User: What is the target, and where does the binder sit on it?

Reply: It is the universal stress protein UspA from Clostridium. The binder, a nanobody, sits on a mostly helical patch. All structures and outcomes here come from computation, not experiment.

User: Here are the sequences, numbered sequentially rather than by an antibody scheme.

Target: MQQSIILVCITNQVDGEKLIKEGYCMADKGNLKLKILNIQNSKQSKNIKDTRLEYLFGVCKFLNVDMQVYWGNNFSDIVIDYINRNKIKQLLLGRIPKSEQDNFISKIQETFPSIQVFIQN

Starting nanobody: QVKLEESGGGLVQAGGSLRLSCAASGRTDSPFVNGWFRQTPGKERELVAAIVDILDMIHYADSVKGRFTISRDNAKSTVYLQMNSLKPEDTAVYYCAALSAYDMRTYWGPGTQVTVSS

Backbone model:
């Protein structure tokens, strides 16, 4: 049987390490494959070296975890496309304002009714 | 800057044990992620074990779980890899690595050869 996948979505870069830790622990406990999607705000210049992003890549390397980076501000569409293409069954999100969170989760669950959605502690 | 130097490599028979040390010089108060990687000819460097201090976590590659133990002595600025029940497939150059939370850069040692004979 193929191992189920948990997706960690990082949208707040400051909390990135904590979210990676939570996802790692969930994947280990549940015998899941861990994938990480880091969504960068497209309003930032792609030419500016992002030391925080490079640091998170480093953390992932020491955990043997793959992190993919996308630039954009259509977060729901990016995540929905990723879930569909990678057949994601579990989703871990960082804390964001409640109104944004509720709208995002609703859209995800309407598109993928059986997906399990978790919010960072 | 941080400089890393491995020691303790060598030749050992299968089933044996070896302890690698990684001494850091230039280290200050900054937190580090410490790890051991290994590389065989023709293959990419692979993670063996890591102490991810900033997350209070320790990670092991599946191939070494239960046999290898990573530890750190902060007073000596030294990271260790205890390798037990060694197998020929553990033969590789072992590299000590550190990720500094201060300058967000990864530092590498020059590597030490571990050879496990059957």
């Amino acid at each position: 049987m193929q191992q189920s996948i948990i997706l960690v979505c990082i949208t707040n870069q400051v909390d990135g390490e904590k979210l990676i830790k939570e996802g790692y622990c969930m994947a280990d406990k549940g015998n899941l494959k861990l994938k990480i999607l880091n969504i960068q705000n497209s309003k930032q210049s792609k030419n500016i070296k992002d030391t925080r992003l490079e640091y998170l890549f480093g953390v992932c390397k020491f955990l043997n975890v793959d992190m993919q980076v996308y630039w954009g501000n259509n977060f729901s569409d990016i995540v929905i496309d990723y879930i569909n293409r990678n057949k994601i069954k579990q989703l871990l999100l960082g804390r964001i304002p409640k109104s944004e969170q509720d709208n995002f989760i609703s859209k995800i669950q309407e598109t993928f009714p059986s997906i399990q959605v978790f919010i960072q502690n | 800057q941080v400089k890393l130097e491995e020691s303790g490599g060598g030749l050992v028979q299968a089933g044996g044990s070896l302890r690698l040390s990684c001494a850091a010089s230039g280290r200050t108060d900054s937190p580090f992620v410490n790890g051991w990687f290994r590389q065989t000819p023709g293959k990419e460097r692979e993670l063996v074990a890591a102490i991810v201090d900033i997350l209070d976590m320790i990670h092991y590659a599946d191939s070494v779980k239960g046999r290898f133990t990573i530890s750190r002595d902060n007073a000596k600025s030294t990271v260790y890899l205890q390798m037990n029940s060694l197998k020929p497939e553990d033969t590789a150059v072992y590299y000590c690595a550190a990720l500094s939370a201060y300058d967000m850069r990864t530092y590498w040692g020059p590597g030490t050869q571990v050879t496990v004979s059957s």

What touches what at the outset?

Reply: Target Phe62 is surrounded by binder Val33, Phe37, Leu47, Ala50, Ala97, Leu99 and Thr106. CDR2 reaches target Glu17, Lys21, Tyr24 and Leu63, while CDR3 lies against target Tyr55. Every edit changes the binder and is judged against the incumbent, the best design so far.

User: The first trial is Val33Ile + Met104Gly. Which is predicted to bind more tightly, this variant or the starting design?

Reply: The variant, which becomes the incumbent. In CDR1, Ile33 keeps valine's contact with target Phe62, and its extra carbon reaches target Tyr55. In CDR3, Met104 lies against target Thr51, Arg52 and Tyr55, whereas glycine only grazes that area. Shedding bulk may help the loop settle, but this trial cannot separate the edits.

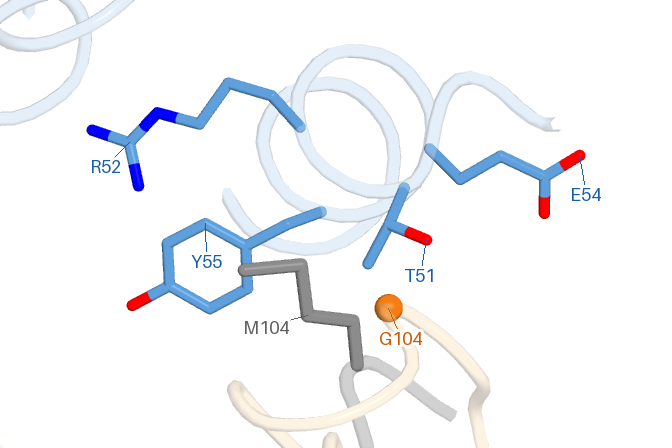
Met104Gly near target Thr51, Arg52, Glu54 and Tyr55, with the old side chain gray, the new one orange and target residues blue. These views use one predicted model apiece and draw its polar contacts as dashes; some don't hold up in repeat predictions, and the text doesn't count them.

User: What does Ile33Leu + Ala50Trp + Leu55Tyr do to the predicted interaction?

Reply: It loosens it greatly, and no reliable pose emerges. In the incumbent, Ile33 and CDR2's Ala50 touch target Phe62, and CDR2's Leu55 rests on target Lys21. Tryptophan may overfill alanine's small space, though any of the edits could be responsible.

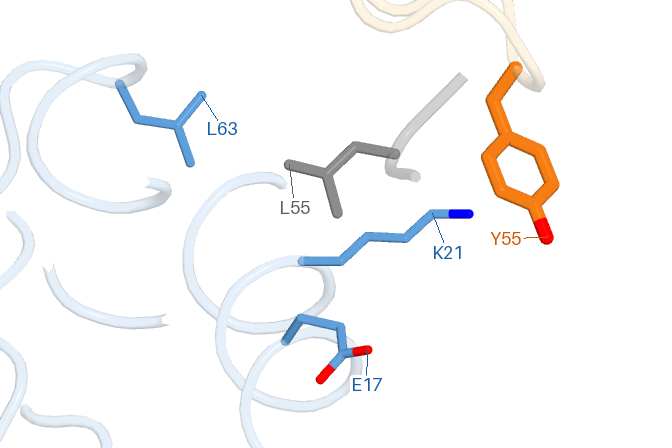
Leu55Tyr laid onto the incumbent's pose, with target Glu17, Lys21 and Leu63.

User: Would I regret ordering Gly104Leu + Thr106Lys, both in CDR3?

Reply: Probably, as predicted binding gets far worse. Leu104 gains packing on target Glu54 and Tyr55, and Lys106 still meets target Phe62. Despite some new contacts elsewhere, binder Leu47 and Ala50 lose Phe62, and binder Phe37 loses target Lys61. Added bulk or charge seems to shift the nanobody off its central contacts.

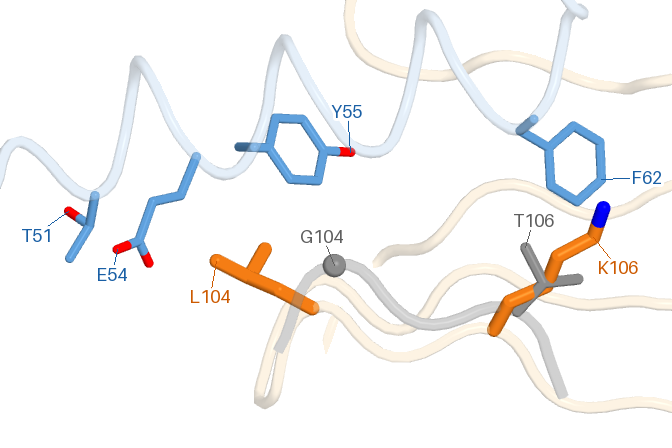
Gly104Leu + Thr106Lys, the old binder laid onto the new pose, with target Thr51, Glu54, Tyr55 and Phe62.

User: If Arg105Lys is made in CDR3, does binding suffer?

Reply: No, it is expected to hold steady, and the incumbent stays. Arg105 sits near target Lys49, another positive charge. Lysine keeps that charge but makes no lasting target contact, so any repulsion relieved is probably minor.

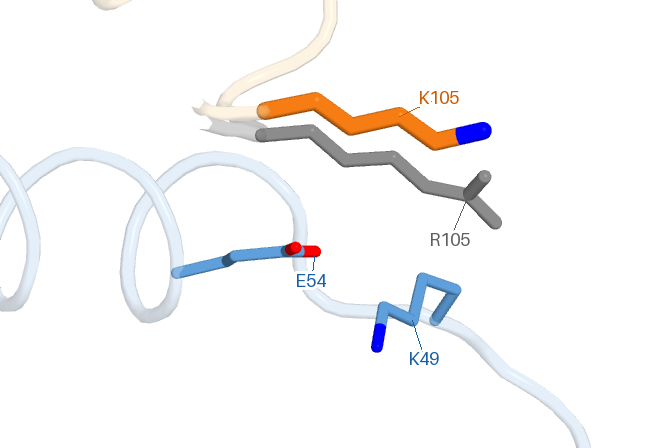
Arg105Lys with target Lys49 and Glu54.

User: Compare Leu55Trp with the incumbent. Which binds more tightly?

Reply: Neither; they look equivalent in the predictions, so the edit is not kept. Leucine touches only target Lys21. Tryptophan also packs against target Glu17, Ile20, Val59 and Leu63, and hydrogen-bonds to Glu17. The contacts don't explain why this brings no gain.

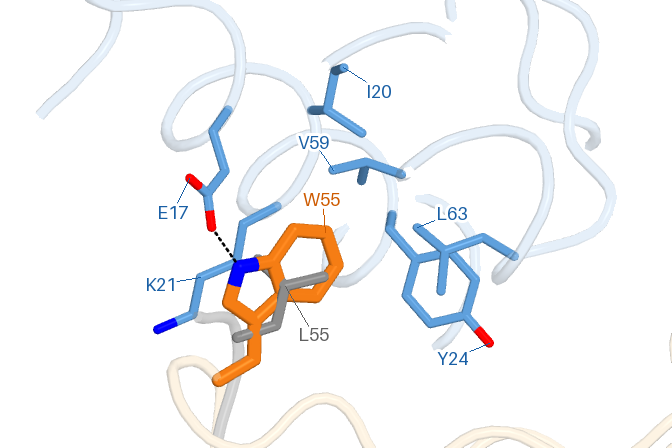
Leu55Trp with target Glu17, Ile20, Lys21, Tyr24, Val59 and Leu63.

User: Say what Asn34Thr, in CDR1, does to the interaction.

Reply: Nothing notable is predicted, and the incumbent stands. Both small polar residues merely brush target Phe62, so the swap has little to alter.

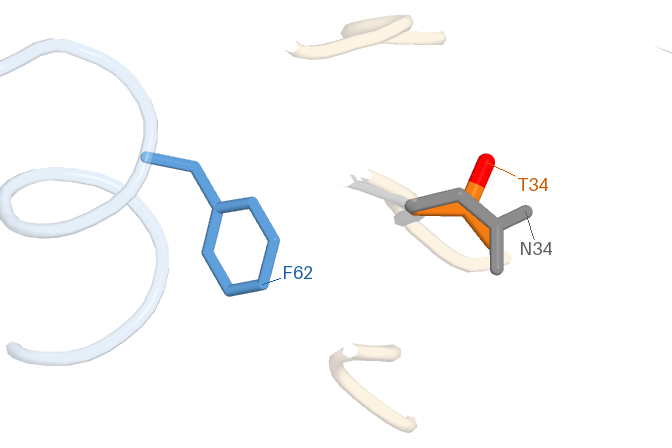
Asn34Thr with target Phe62.

User: Is Ala97Thr + Leu99Pro + Gly104Gln, all in CDR3, an order I'd regret?

Reply: Probably; modelled binding is much worse, with no credible pose. Ala97 normally touches target Phe62, Leu99 spans target Tyr55, Gly58, Val59 and Phe62, and Gly104 makes little contact. Proline would shorten that hydrophobic reach and constrain the backbone, while the other edits add polar bulk. Their shares of the loss are unknown.

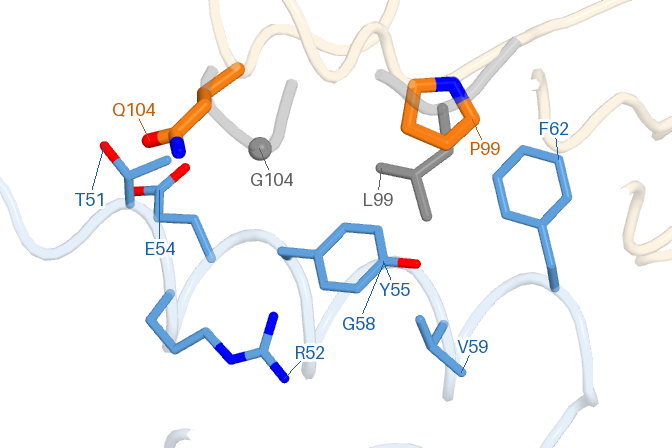
Leu99Pro and Gly104Gln laid onto the incumbent's pose, with target Thr51, Arg52, Glu54, Tyr55, Gly58, Val59 and Phe62.

User: Would binding suffer from the reversion Ile33Val?

Reply: No, predicted binding holds, and Ile33 stays in the incumbent. Valine gives up target Tyr55 but keeps Phe62, and binder Arg105 is no longer close to target Lys49. This variant is the starting design with Met104Gly alone, which suggests that glycine supplies most of the first trial's gain.

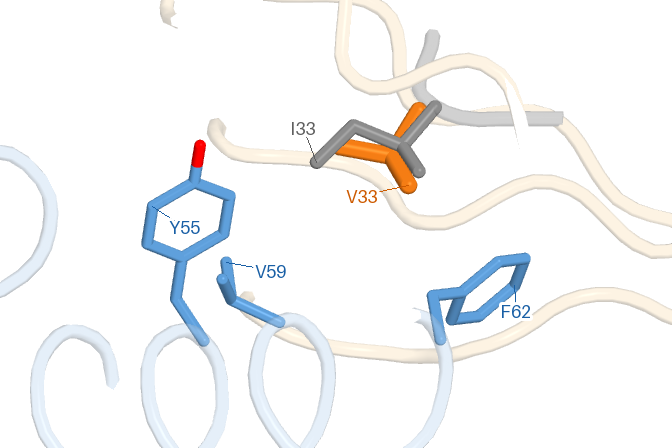
Ile33Val with target Tyr55, Val59 and Phe62.

User: Between Leu99Thr + Ala101Trp, in CDR3, and the incumbent, which binds more tightly?

Reply: The incumbent, by prediction. The shorter, more polar Thr99 keeps target Tyr55 and Gly58 but loses Val59 and Phe62. Trp101 adds target Arg52 to alanine's contact with Tyr55. Binder Ile33 gains target Val59, and binder Val52 replaces Leu47 against target Leu63. These gains may not repay the loss of leucine's central packing, although tryptophan could also be costly.

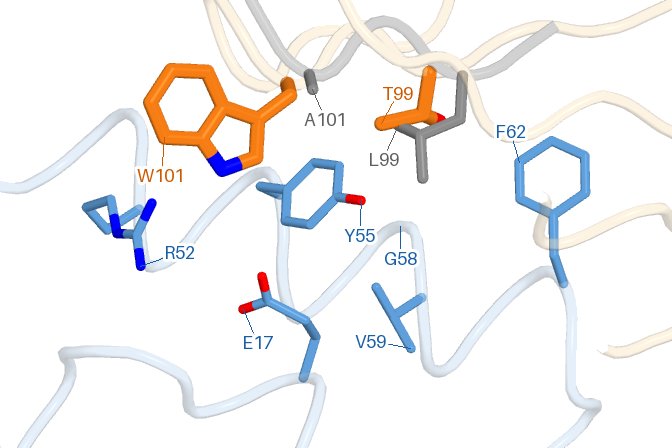
Leu99Thr + Ala101Trp with target Glu17, Arg52, Tyr55, Gly58, Val59 and Phe62.

User: How does Asp56Tyr + Asp103Ile affect the interaction?

Reply: It is predicted to loosen it. CDR2's Asp56 grazes target Lys21, while tyrosine finds no steady partner. In CDR3, position 103 only skims the target near Thr51 with either residue. The edits remove two negative charges near a lysine-rich surface without adding real packing, which may explain the decline.

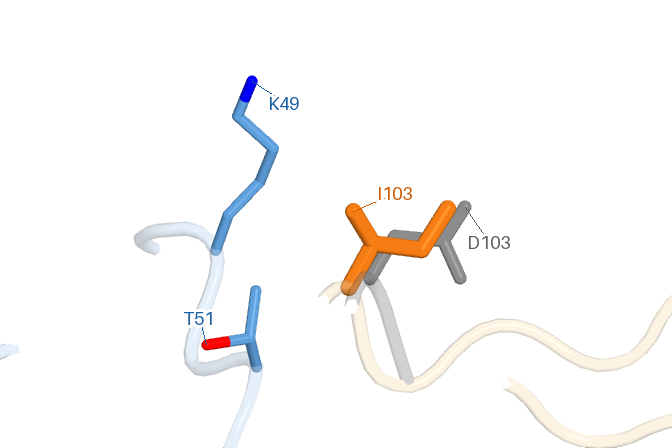
Asp103Ile with target Lys49 and Thr51.

User: Would I regret ordering Pro31Leu + Phe32Asp + Ala101Gly?

Reply: No, it improves predicted binding and becomes the incumbent. In CDR1, position 31 stays clear of the target, but Asp32 packs against target Tyr55 and hydrogen-bonds to it, where phenylalanine has no stable contact. A carboxylate is a good partner for a tyrosine hydroxyl. Gly101 largely gives up alanine's contact with that tyrosine. Binder Ile33 also gains target Val59, and framework Trp108 gains target Lys61. The hydrogen bond is a plausible cause, but no variant isolates it.

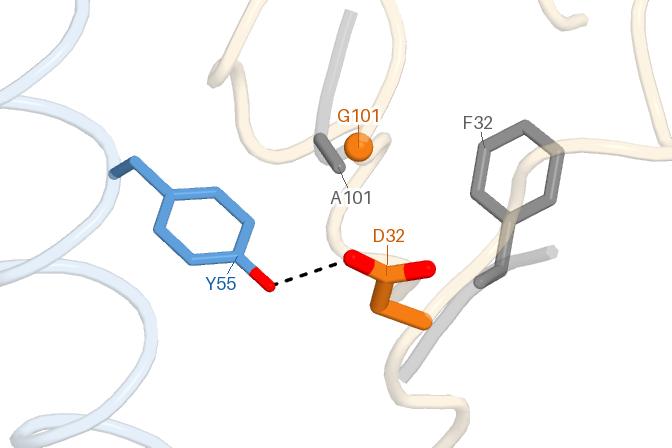
Phe32Asp and Ala101Gly with target Tyr55.

User: With Gly35Ile + Gly104Tyr, does binding suffer?

Reply: Yes, severely in the model, which finds no dependable pose. CDR1's Gly35 lies just beside target Phe62, and Gly104 skims target Thr51, Glu54 and Tyr55. Such light contact may reflect a lack of room for a side chain, though either edit could cause the loss.

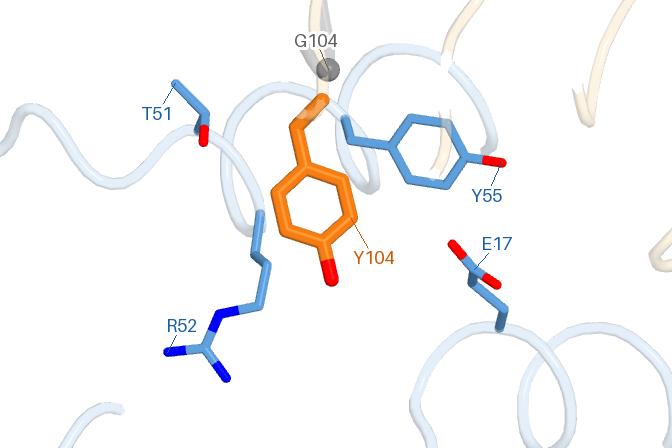
Gly104Tyr with target Glu17, Thr51, Arg52 and Tyr55.

User: Which binds more tightly, the CDR2 variant Ile54Ser or the incumbent?

Reply: The incumbent is predicted to. Binder Ile54 rests against target Glu17 and Tyr55, and serine holds on to neither. As a lone edit, it suggests that nonpolar bulk is useful here, even beside a charged target residue.

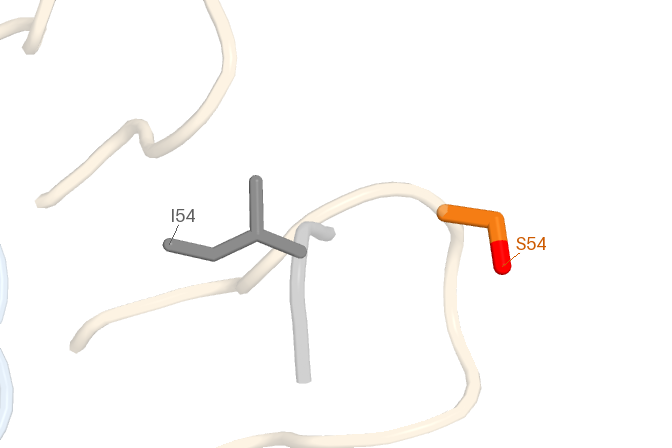
Ile54Ser, the old binder laid onto the new pose, with no target residue close enough to be drawn.

User: What does Ile33Arg do to the interaction?

Reply: It loosens it sharply in the predictions. Arginine still contacts target Val59 and Phe62, and even adds a salt bridge to target Glu17. Fitting a long, charged side chain into this hydrophobic spot probably costs more than the bridge returns.

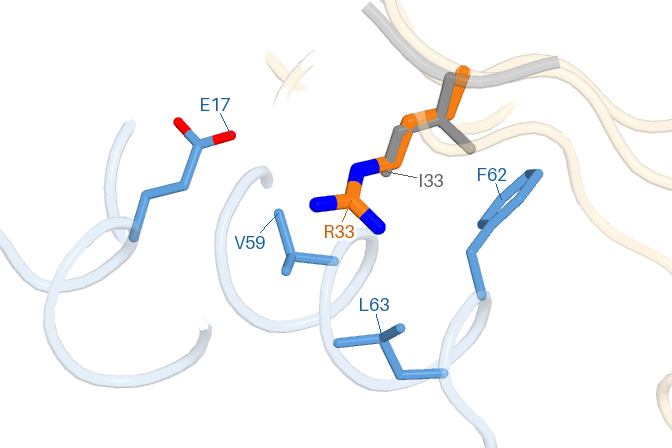
Ile33Arg with target Glu17, Val59, Phe62 and Leu63.

User: Is Ala50Lys + Ile54Leu + Ala97Pro something I'd regret ordering?

Reply: Probably, since computed binding falls steeply and no trustworthy pose remains. Both alanines border target Phe62, so lysine would crowd the ring with a charge, and proline could distort the base of CDR3. Leucine, replacing isoleucine against target Glu17 and Tyr55, looks milder but is not tested alone.

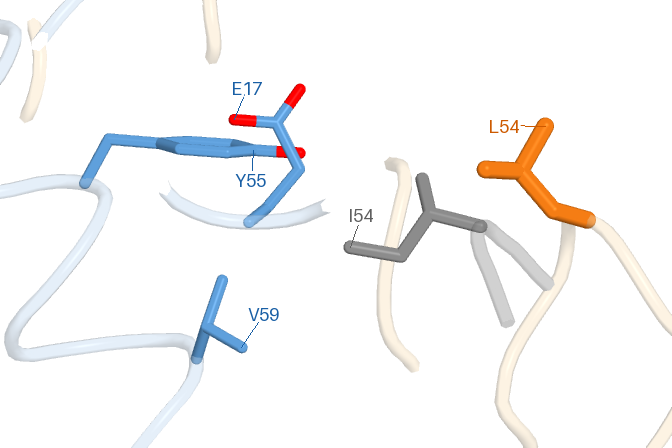
Ile54Leu laid onto the incumbent's pose, with target Glu17, Tyr55 and Val59.

User: If Leu55Trp is made on the present incumbent, does binding suffer?

Reply: No, predicted binding improves, and the edit is kept. Where leucine touches only target Lys21, tryptophan hydrogen-bonds to target Glu17 and spreads across target Ile20, Lys21, Tyr24, Val59 and Leu63. Its broad ring suits these nonpolar surfaces, and its NH can donate to a carboxylate. The same edit is neutral before Pro31Leu + Phe32Asp + Ala101Gly and lacks the Tyr24 contact there, so those changes may position it better.

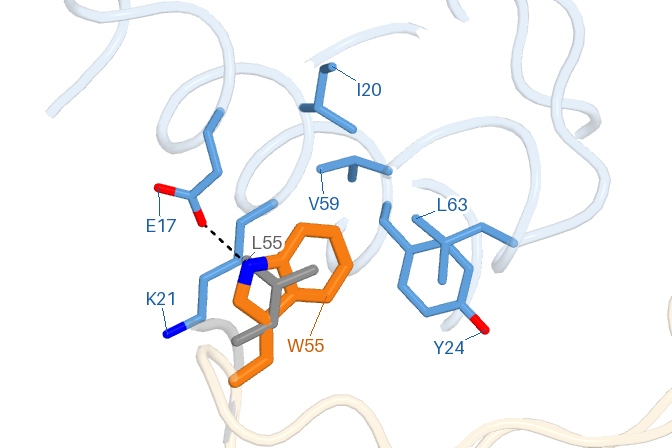
Leu55Trp with target Glu17, Ile20, Lys21, Tyr24, Val59 and Leu63.

User: Which design is best overall?

Reply: This latest one, carrying Pro31Leu + Phe32Asp + Val33Ile + Leu55Trp + Ala101Gly + Met104Gly. Its interface is modelled with confidence, and it is predicted to bind far better than the starting design.

Final nanobody: QVKLEESGGGLVQAGGSLRLSCAASGRTDSLDINGWFRQTPGKERELVAAIVDIWDMIHYADSVKGRFTISRDNAKSTVYLQMNSLKPEDTAVYYCAALSGYDGRTYWGPGTQVTVSS

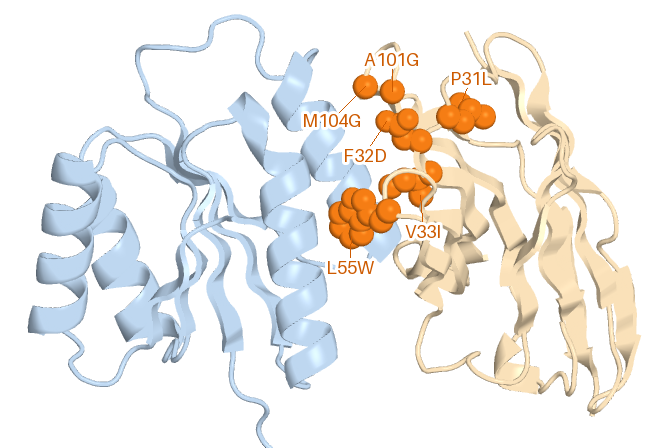
The final complex, with the target pale blue, the binder pale orange and side chains that differ from the start as orange spheres.

User: What does this target want from a binder?

Reply: The predictions favor a snug, mostly nonpolar enclosure for target Phe62, built from binder Phe37, Leu47, Leu99 and Thr106, isoleucine or valine at 33, and small alanines at 50 and 97. Around it, they favor binder Ile54 against target Glu17, and hydrogen bonds from binder Asp32 to target Tyr55 and binder His59 to target Tyr24. In that setting, binder Trp55 helps, covering the patch between target Ile20 and Leu63. Glycine is preferred at binder position 104.

They argue against arginine at binder position 33 and serine at 54. Less certainly, because those edits come in groups, they disfavor crowding Phe62, putting prolines in CDR3, shrinking binder Leu99 and replacing binder Asp56 and Asp103.